Reading a minibinder's interface with an N-acetyltransferase domain-containing protein

The starting design is a helical, 63-residue minibinder modelled against an N-acetyltransferase domain-containing protein.

Target sequence: MSPSLTVRRIAADQGAVFRELRTASLREAPYAFGETLEDALSADAATFDATAAEHAVSFIATTFILYTEGHPAGLVEAYFDDTAARRAFVCELWVAPAVRHLRGGELLVDTASAWLAGEGAMEIYAWVADANRNAMRFYEALGFGPTGEHRRVVRAPEQAESLLVRHVPTTSQVFQQ

Starting binder: MFYNEFLKENPELAYYARFAYEFLKAQGVSDEKINKIFKELAKLEEEGYTGYELEKYALGKVK

Predicted structure:
């Protein structure tokens, strides 16, 4: 019998849960686009409290938390980039190793994508490290494909990331009210 | 303040930049350090990083 999984939007009072999950993710992958484990560990609780409070109500950026048997076990962040392209992104996807076999990552990305689509996104983007073959396969299995865009990683400039995209069904296929 | 110039040059990043600026001010970060942080953000923006990524970078500089 597999444990139950749920995904919920972060609540304003979940800064400590947010910090715990982000710290765990950075211990596994010590760098991500401009943030290191050292940065996360040196940030005080106020950073995560302020972000949780904002993400609980924002229409521009938010966080979803995965629960297994009621316990936090993963997260994803979702946001609109306000540049001229106004692209919708998922980032910081992480699932605790003990529960990775349970499709929690798929549930997180699908939930974040639905939220972004409800806020008007037609395409969902993700930056993925070229060296992270597991993440590449995961996103490809969810229907993401390459855009051809690349960039350097800020804290590891010898490493590259590729931009992937997944298309959301058009509104004519859904026939929304 | 370089923050004002950053917003003037990047009005579409206002949501993330204002969140970062107001947070840094509330934490007592000096104007001089905030200016340095936003000069770094301008360089990262030129490299194609998103507003949220710039916000996260800035928030990570509270030490």
């Amino acid at each position: 019998m597999s444990p139950s999984l749920t995904v919920r939007r972060i609540a304003a009072d979940q800064g400590a849960v947010f910090r715990e999950l982000r710290t765990a993710s950075l211990r596994e992958a010590p760098y991500a686009f401009g943030e290191t484990l050292e940065d996360a560990l040196s940030a005080d609780a106020a950073t995560f409290d302020a972000t949780a409070a904002e993400h609980a109500v924002s229409f521009i950026a938010t966080t979803f938390i995965l629960y297994t048997e009621g316990h936090p076990a993963g997260l994803v962040e979702a946001y609109f980039d306000d540049t001229a392209a106004r692209r919708a992104f998922v980032c910081e996807l992480w699932v605790a190793p003990a529960v990775r076999h349970l499709r929690g990552g798929e549930l997180l990305v699908d939930t974040a994508s639905a939220w972004l689509a409800g806020e008007g996104a037609m395409e969902i983007y993700a930056w993925v490290a070229d060296a992270n073959r597991n993440a590449m396969r995961f996103y490809e299995a969810l229907g993401f494909g390459p855009t051809g865009e690349h960039r350097r990683v800020v804290r590891a400039p010898e490493q590259a990331e590729s931009l992937l995209v997944r298309h959301v069904p058009t509104t004519s296929q859904v026939f929304q009210q | 303040m370089f923050y004002n110039e950053f917003l003037k040059e990047n009005p579409e990043l206002a949501y993330y930049a204002r969140f970062a600026y107001e947070f840094l001010k509330a934490q007592g970060v000096s104007d001089e350090k905030i200016n340095k942080i936003f000069k770094e953000l301008a360089k990262l923006e030129e490299e194609g990083y998103t507003g949220y990524e710039l916000e996260k970078y800035a928030l990570g500089k509270v030490k």

From binder helix 2, Y15, Y16, F19 and F23 lie along a target helix and neighboring residues. A binder loop presents Y49 and T50 to the target's strands and loops, and helix 4 follows with Y52, E53 and K56. All structures and binding outcomes here come from computation, not experiment. Each mutant is made from, and compared with, the baseline: the best design so far.

1. What's the binding verdict on Y15W+K56R? Much weaker binding is predicted. In the baseline, binder Y15 hydrogen-bonds to target E54 and S58, and binder K56 forms salt bridges with target E77 and E92. The mutant cannot be placed reliably, so its contacts offer no explanation.

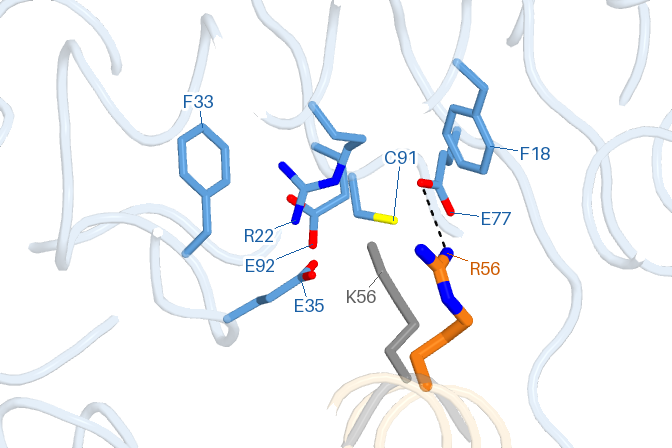
K56R near target E77 and E92, with the old side chain gray, the new one orange and target residues blue. Throughout, dashed lines are the polar contacts of just the one model drawn; some don't hold up in repeat predictions, and the text doesn't count them.

2. Does L13W+G60R damage the interface? Yes, predicted binding suffers. Both positions start at the fringe. Binder W13 now rests against target D82, while R60 only grazes the target. Binder G51 loses its backbone hydrogen bond to target D81, which may outweigh the added packing.

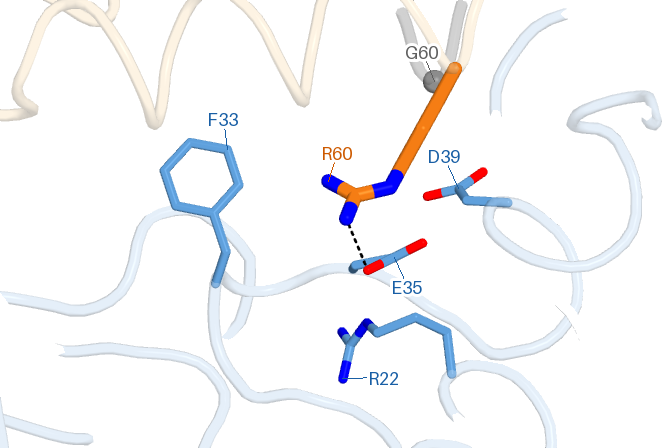
G60R with target F33, E35 and D39.

3. What consequence does T50F have for binding? It is predicted to become far weaker. Binder T50 hydrogen-bonds to target Y79 and nestles against target Y79, D81 and F89. Phenylalanine lacks the hydroxyl and may be too large for this spot, though no dependable pose emerges to confirm that.

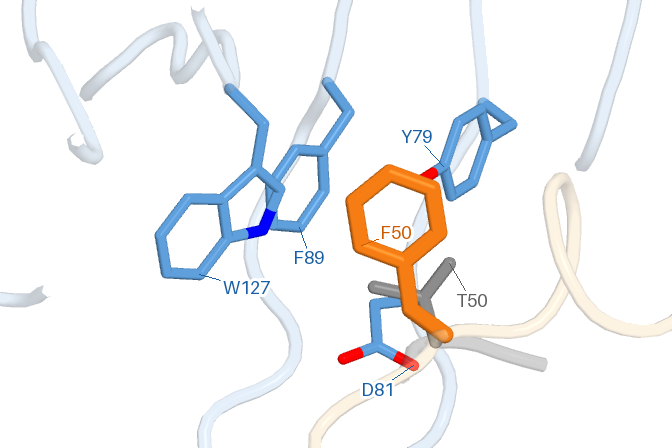
T50F overlaid on the baseline pose, with target Y79, D81 and F89.

4. Could E53M+K56L boost affinity? No, computed binding falls steeply, and the binder's placement becomes uncertain. Binder E53 ordinarily pairs with target R151, and binder K56 with target E77 and E92. Hydrophobic side chains cannot form these salt bridges, a plausible reason for the decline.

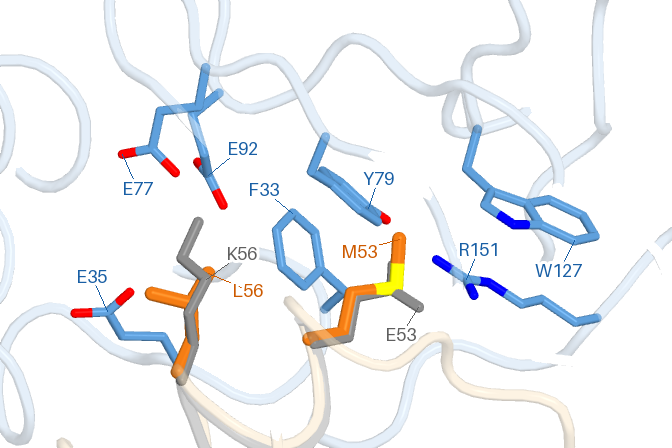
E53M+K56L overlaid on the baseline pose, with target E77, E92 and R151.

5. How does binding shift, if at all, with E53S+K56M? The prediction shifts sharply downward. No trustworthy pose is found. Serine is polar, but neither it nor methionine carries a charge to complement target R151, E77 or E92.

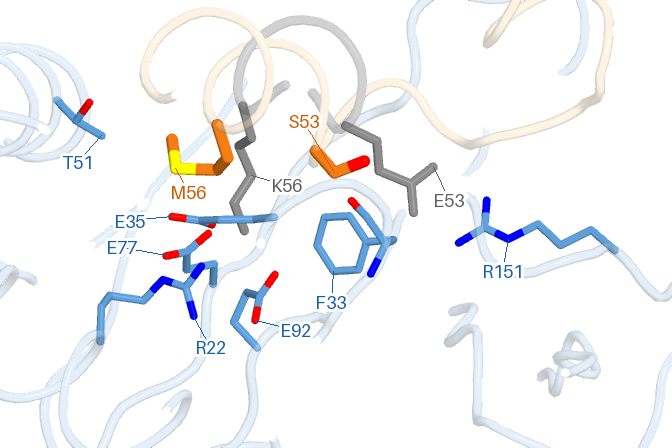
E53S+K56M overlaid on the baseline pose, with target E77, E92 and R151.

6. Is Y15W+L59I predicted to be the better binder? No, it is predicted to be far worse. Binder W15 still touches target I60 but loses tyrosine's hydrogen bonds to target E54 and S58. Binder I59 stays against target T47 and adds a backbone hydrogen bond to it, while binder T50 lets go of target Y79 and F89. These losses may explain the result, but neither replacement is tested alone.

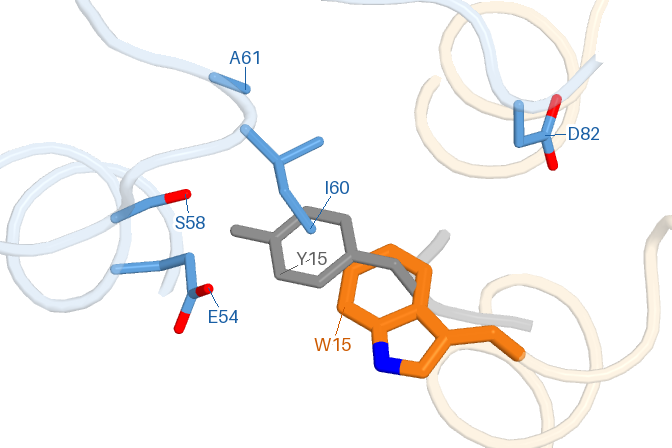
Y15W with target E54, S58 and I60.

7. What's the verdict on E53K+K56F? Strongly unfavorable, in the prediction. The model settles on no clear arrangement. In the baseline pose, binder K53 would face the like charge of target R151, and binder F56 could not pair with the target's glutamates.

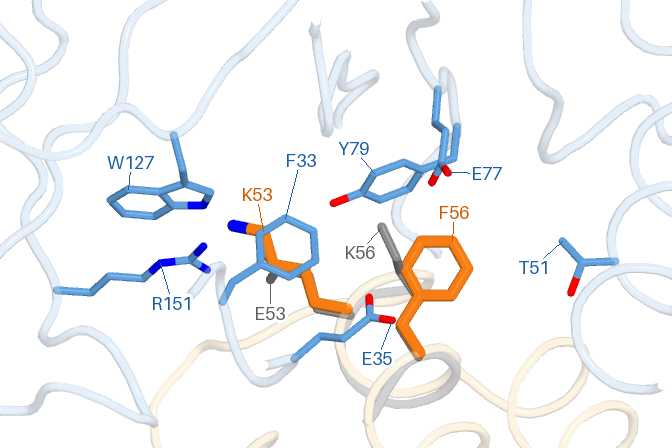
E53K+K56F overlaid on the baseline pose, with target E77 and R151.

8. Does L13F+Y57M harm the interface? Yes, modelled binding suffers badly. Binder F13 finds no stable partner where leucine brushed a target loop, and M57 trades tyrosine's packing on target G34 for a glancing touch on target V154. Binder Y49, Y52 and E53 each lose some packing, which new contacts elsewhere apparently fail to offset.

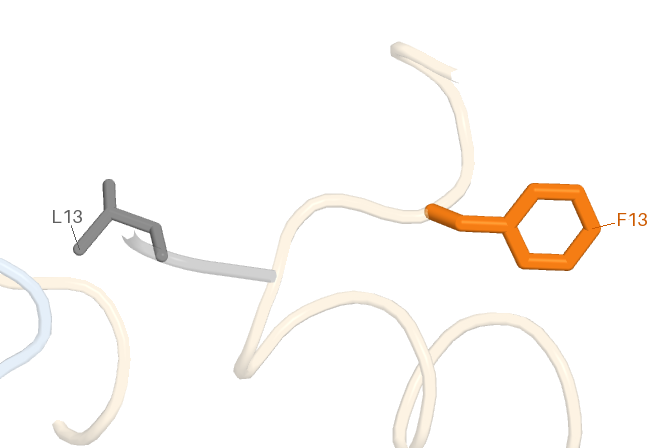
L13F, with the old binder overlaid on the new pose.

9. What does Y52K do to binding? It becomes much weaker in the model. Binder Y52 lies against target H55, E77, Y79 and C91 and hydrogen-bonds to E77. Lysine makes a salt bridge with that glutamate but retains packing only on target Y79, and binder G51 loses its bond to target D81. A charge pair seems a poor substitute for the ring's broad fit.

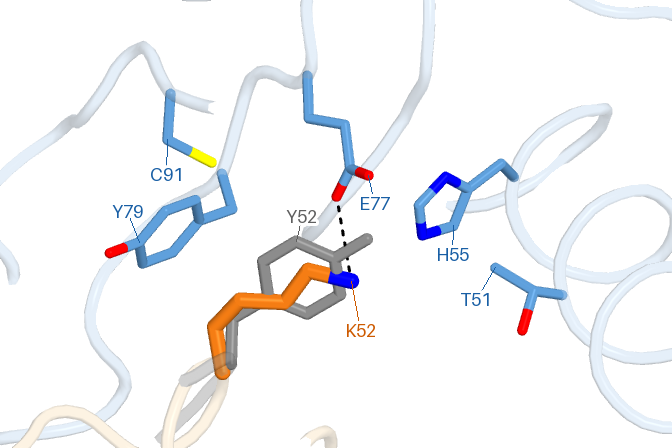
Y52K with target H55, E77, Y79 and C91.

10. Could Y49F+K56D strengthen binding? No, a large reduction is predicted, with no reliable pose. Binder F49 lacks the hydroxyl that can bond to the backbone of target R152 and V154. Binder D56 would bring a negative charge toward target E77 and E92. Either could contribute.

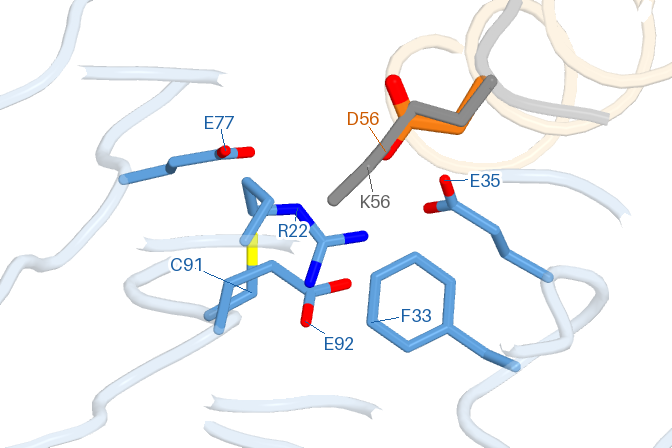
K56D overlaid on the baseline pose, with target E77 and E92.

11. Which way, if any, does F19Q move binding? Predicted binding hardly moves, and the replacement is not kept. Binder F19 packs against target A50 and E54, whereas glutamine hydrogen-bonds to E54. Binder Y15 loses its hold on that glutamate, while binder Y16 gains packing on target D81 and D82. Gains and losses may roughly cancel.

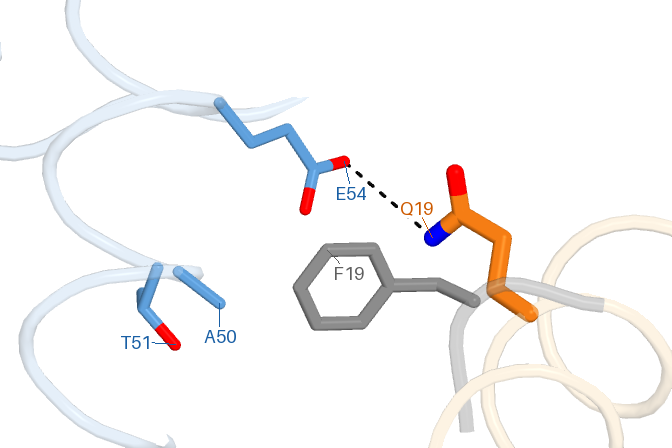
F19Q with target A50, T51 and E54.

12. Is Y49F+E53R expected to outperform the baseline? No, it is predicted to be much worse. The binder cannot be positioned with confidence. Removing its Y49 hydroxyl and reversing the charge facing target R151 could both disturb its grip on the same target loop.

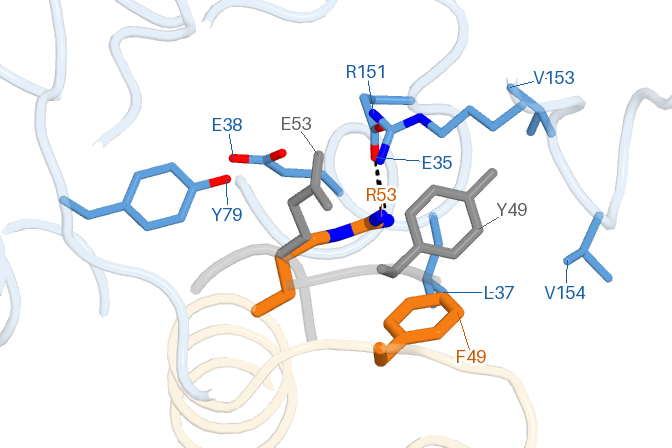
Y49F+E53R with target R151, V153 and V154.

13. What's the binding verdict on E53S? Far weaker binding is predicted, again without a dependable pose. Serine is short and neutral, unlike the glutamate that touches target F33 and pairs with target R151. This replacement is damaging alone, which suggests that losing the salt bridge also hurts the earlier double mutants at this position.

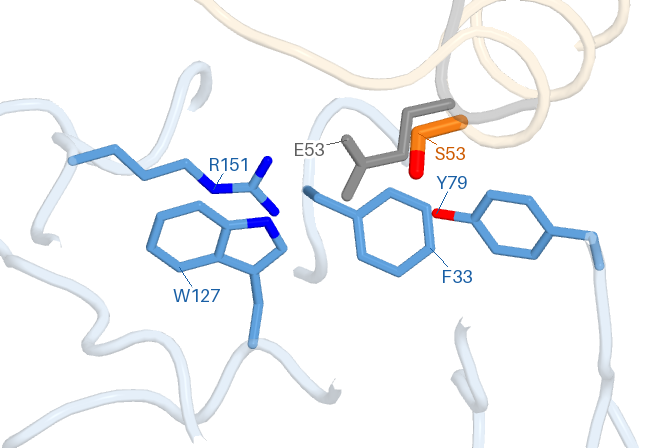
E53S overlaid on the baseline pose, with target F33 and R151.

14. Does E53D+G60Y damage the interface? Yes, predicted binding suffers, though less than with E53S. Binder D53 preserves the contacts with target F33 and R151. Where glycine only skimmed target D39, binder Y60 packs against target E35, D39 and A43 and hydrogen-bonds to E35. However, binder T50 and Y52 lose packing on target Y79 and H55, respectively, perhaps the costlier change.

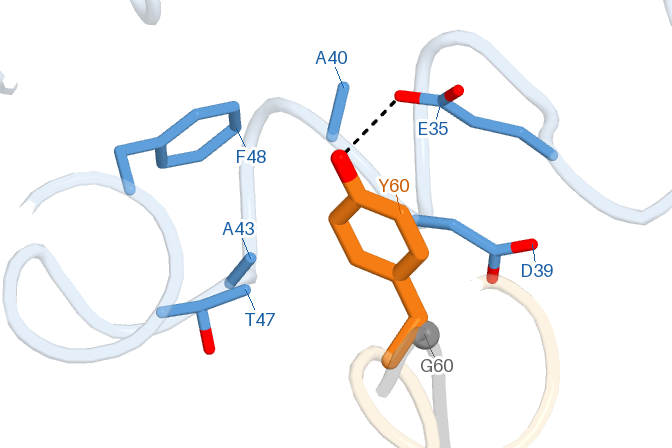
G60Y with target E35, D39 and A43.

15. What consequence does E45K+G60S have? Predicted binding becomes stronger, and this mutant becomes the baseline. Binder position 45 has no lasting target contact before or after, and S60 gives up glycine's faint touch on target D39. Binder Y57 gains packing on target F33, but the contacts do not clearly explain the improvement or which replacement drives it.

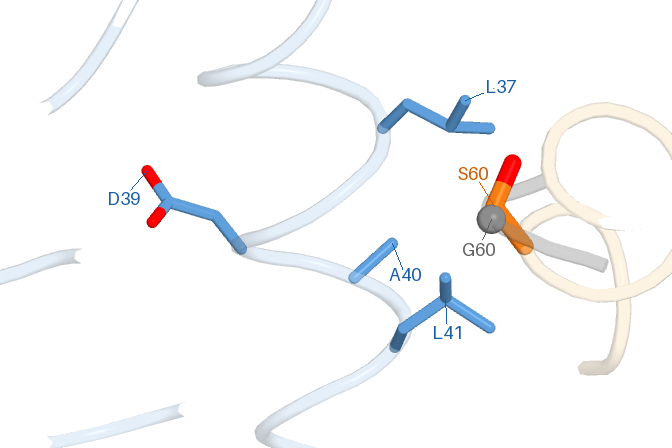
G60S with target L37, D39, A40 and L41.

16. Could L59M boost affinity? Yes, it is predicted to, and it joins E45K+G60S in the baseline. Like leucine, binder M59 rests on target T47. Elsewhere, binder E12 gains backbone hydrogen bonding with target T83. The flexible, unbranched methionine may let the binder settle more comfortably.

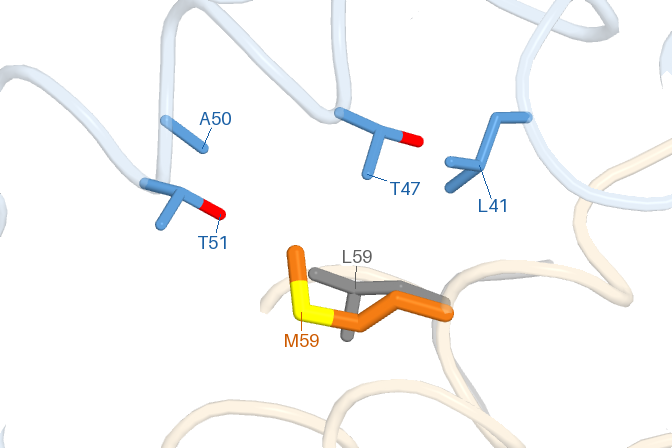
L59M with target L41, T47, A50 and T51.

17. How does binding shift, if at all, with L13D+Y21F? It shifts downward in the prediction. Binder L13 brushes target D81 and D82, whereas D13 makes no steady contact, and neither does tyrosine or phenylalanine at binder position 21. Binder E12 loses its bonding to target T83, and binder T50 its packing on target Y79. The acidic target loop may repel the aspartate.

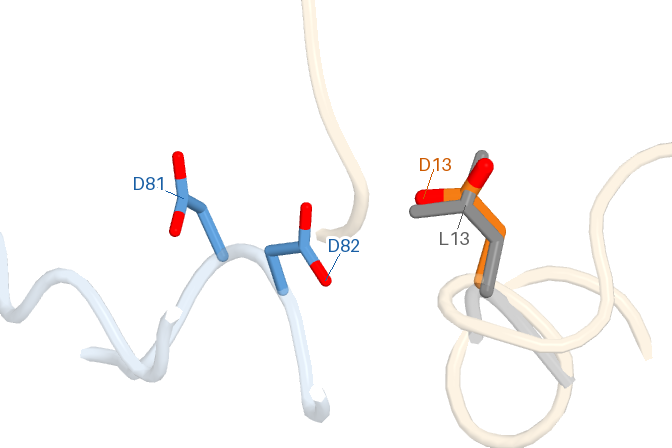
L13D with target D81 and D82.

18. Is L13D+A26E the better binder? No, it is predicted to be worse. Neither new side chain holds onto the target. Binder E12 again loses its bonding to target T83, and binder T50 loses its hydrogen bond to target Y79. The shared L13D is a suspect, but it is never tested alone.

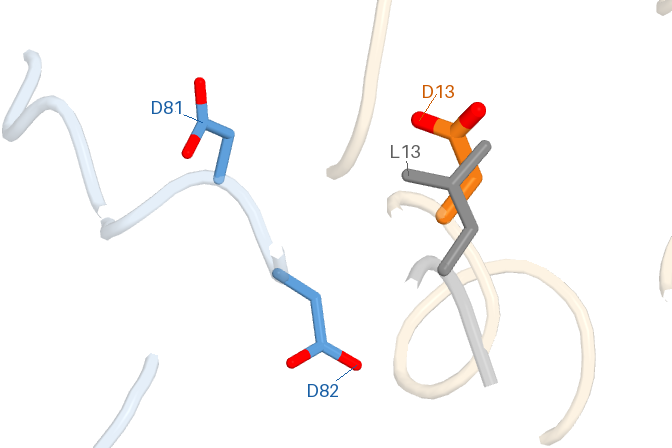
L13D beside target D81 and D82.

19. What's the verdict on E12D+F19V? Much weaker binding is predicted. Binder D12 loses the backbone bonding to target T83 and sits close to the like charge of target D82. Binder V19 still touches target E54 but no longer reaches target A50. A new salt bridge from binder R18 to target E54 apparently cannot compensate.

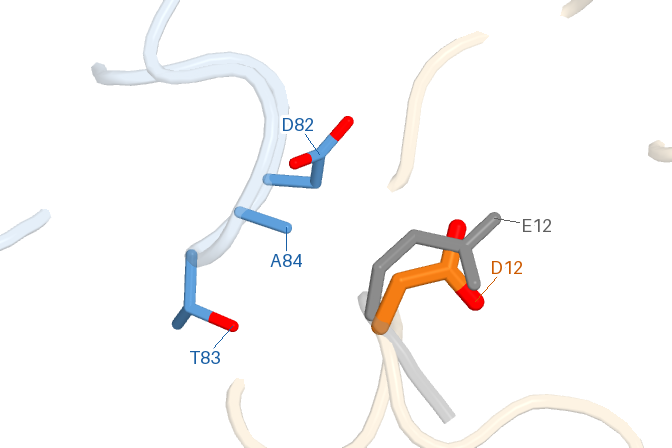
E12D with target D82, T83 and A84.

The best design overall is E45K+G60S+L59M, with a confidently modelled interface and better predicted binding than the start.

Final binder: MFYNEFLKENPELAYYARFAYEFLKAQGVSDEKINKIFKELAKLKEEGYTGYELEKYAMSKVK

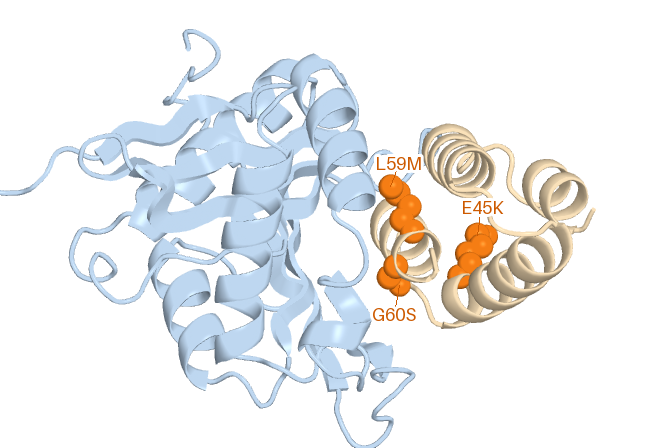
The whole final complex, with the target pale blue, the binder pale orange and side chains that differ from the start as orange spheres.

Against this target, the predictions favor keeping the binder's central loop and the start of helix 4 intact. That means a small hydroxyl-bearing T50 against target Y79, an aromatic Y52 across target H55, E77, Y79 and C91, and an acidic residue at binder position 53 facing target R151. Single replacements support each of these. Double mutants suggest, less directly, keeping binder K56 for target E77 and E92, and the hydrogen-bonding tyrosines at binder positions 15 and 49.

Around that center, the predictions favor methionine at binder position 59 against target T47, and binder K45 together with S60. Binder position 19 accepts phenylalanine or glutamine. The models argue against neutralizing or reversing the charges at binder positions 53 and 56, adding bulk at 50 and, more tentatively, placing aspartate at 12 or 13 beside the target's acidic loop. They also disfavor large side chains at the rim when the new contacts come with losses at the center.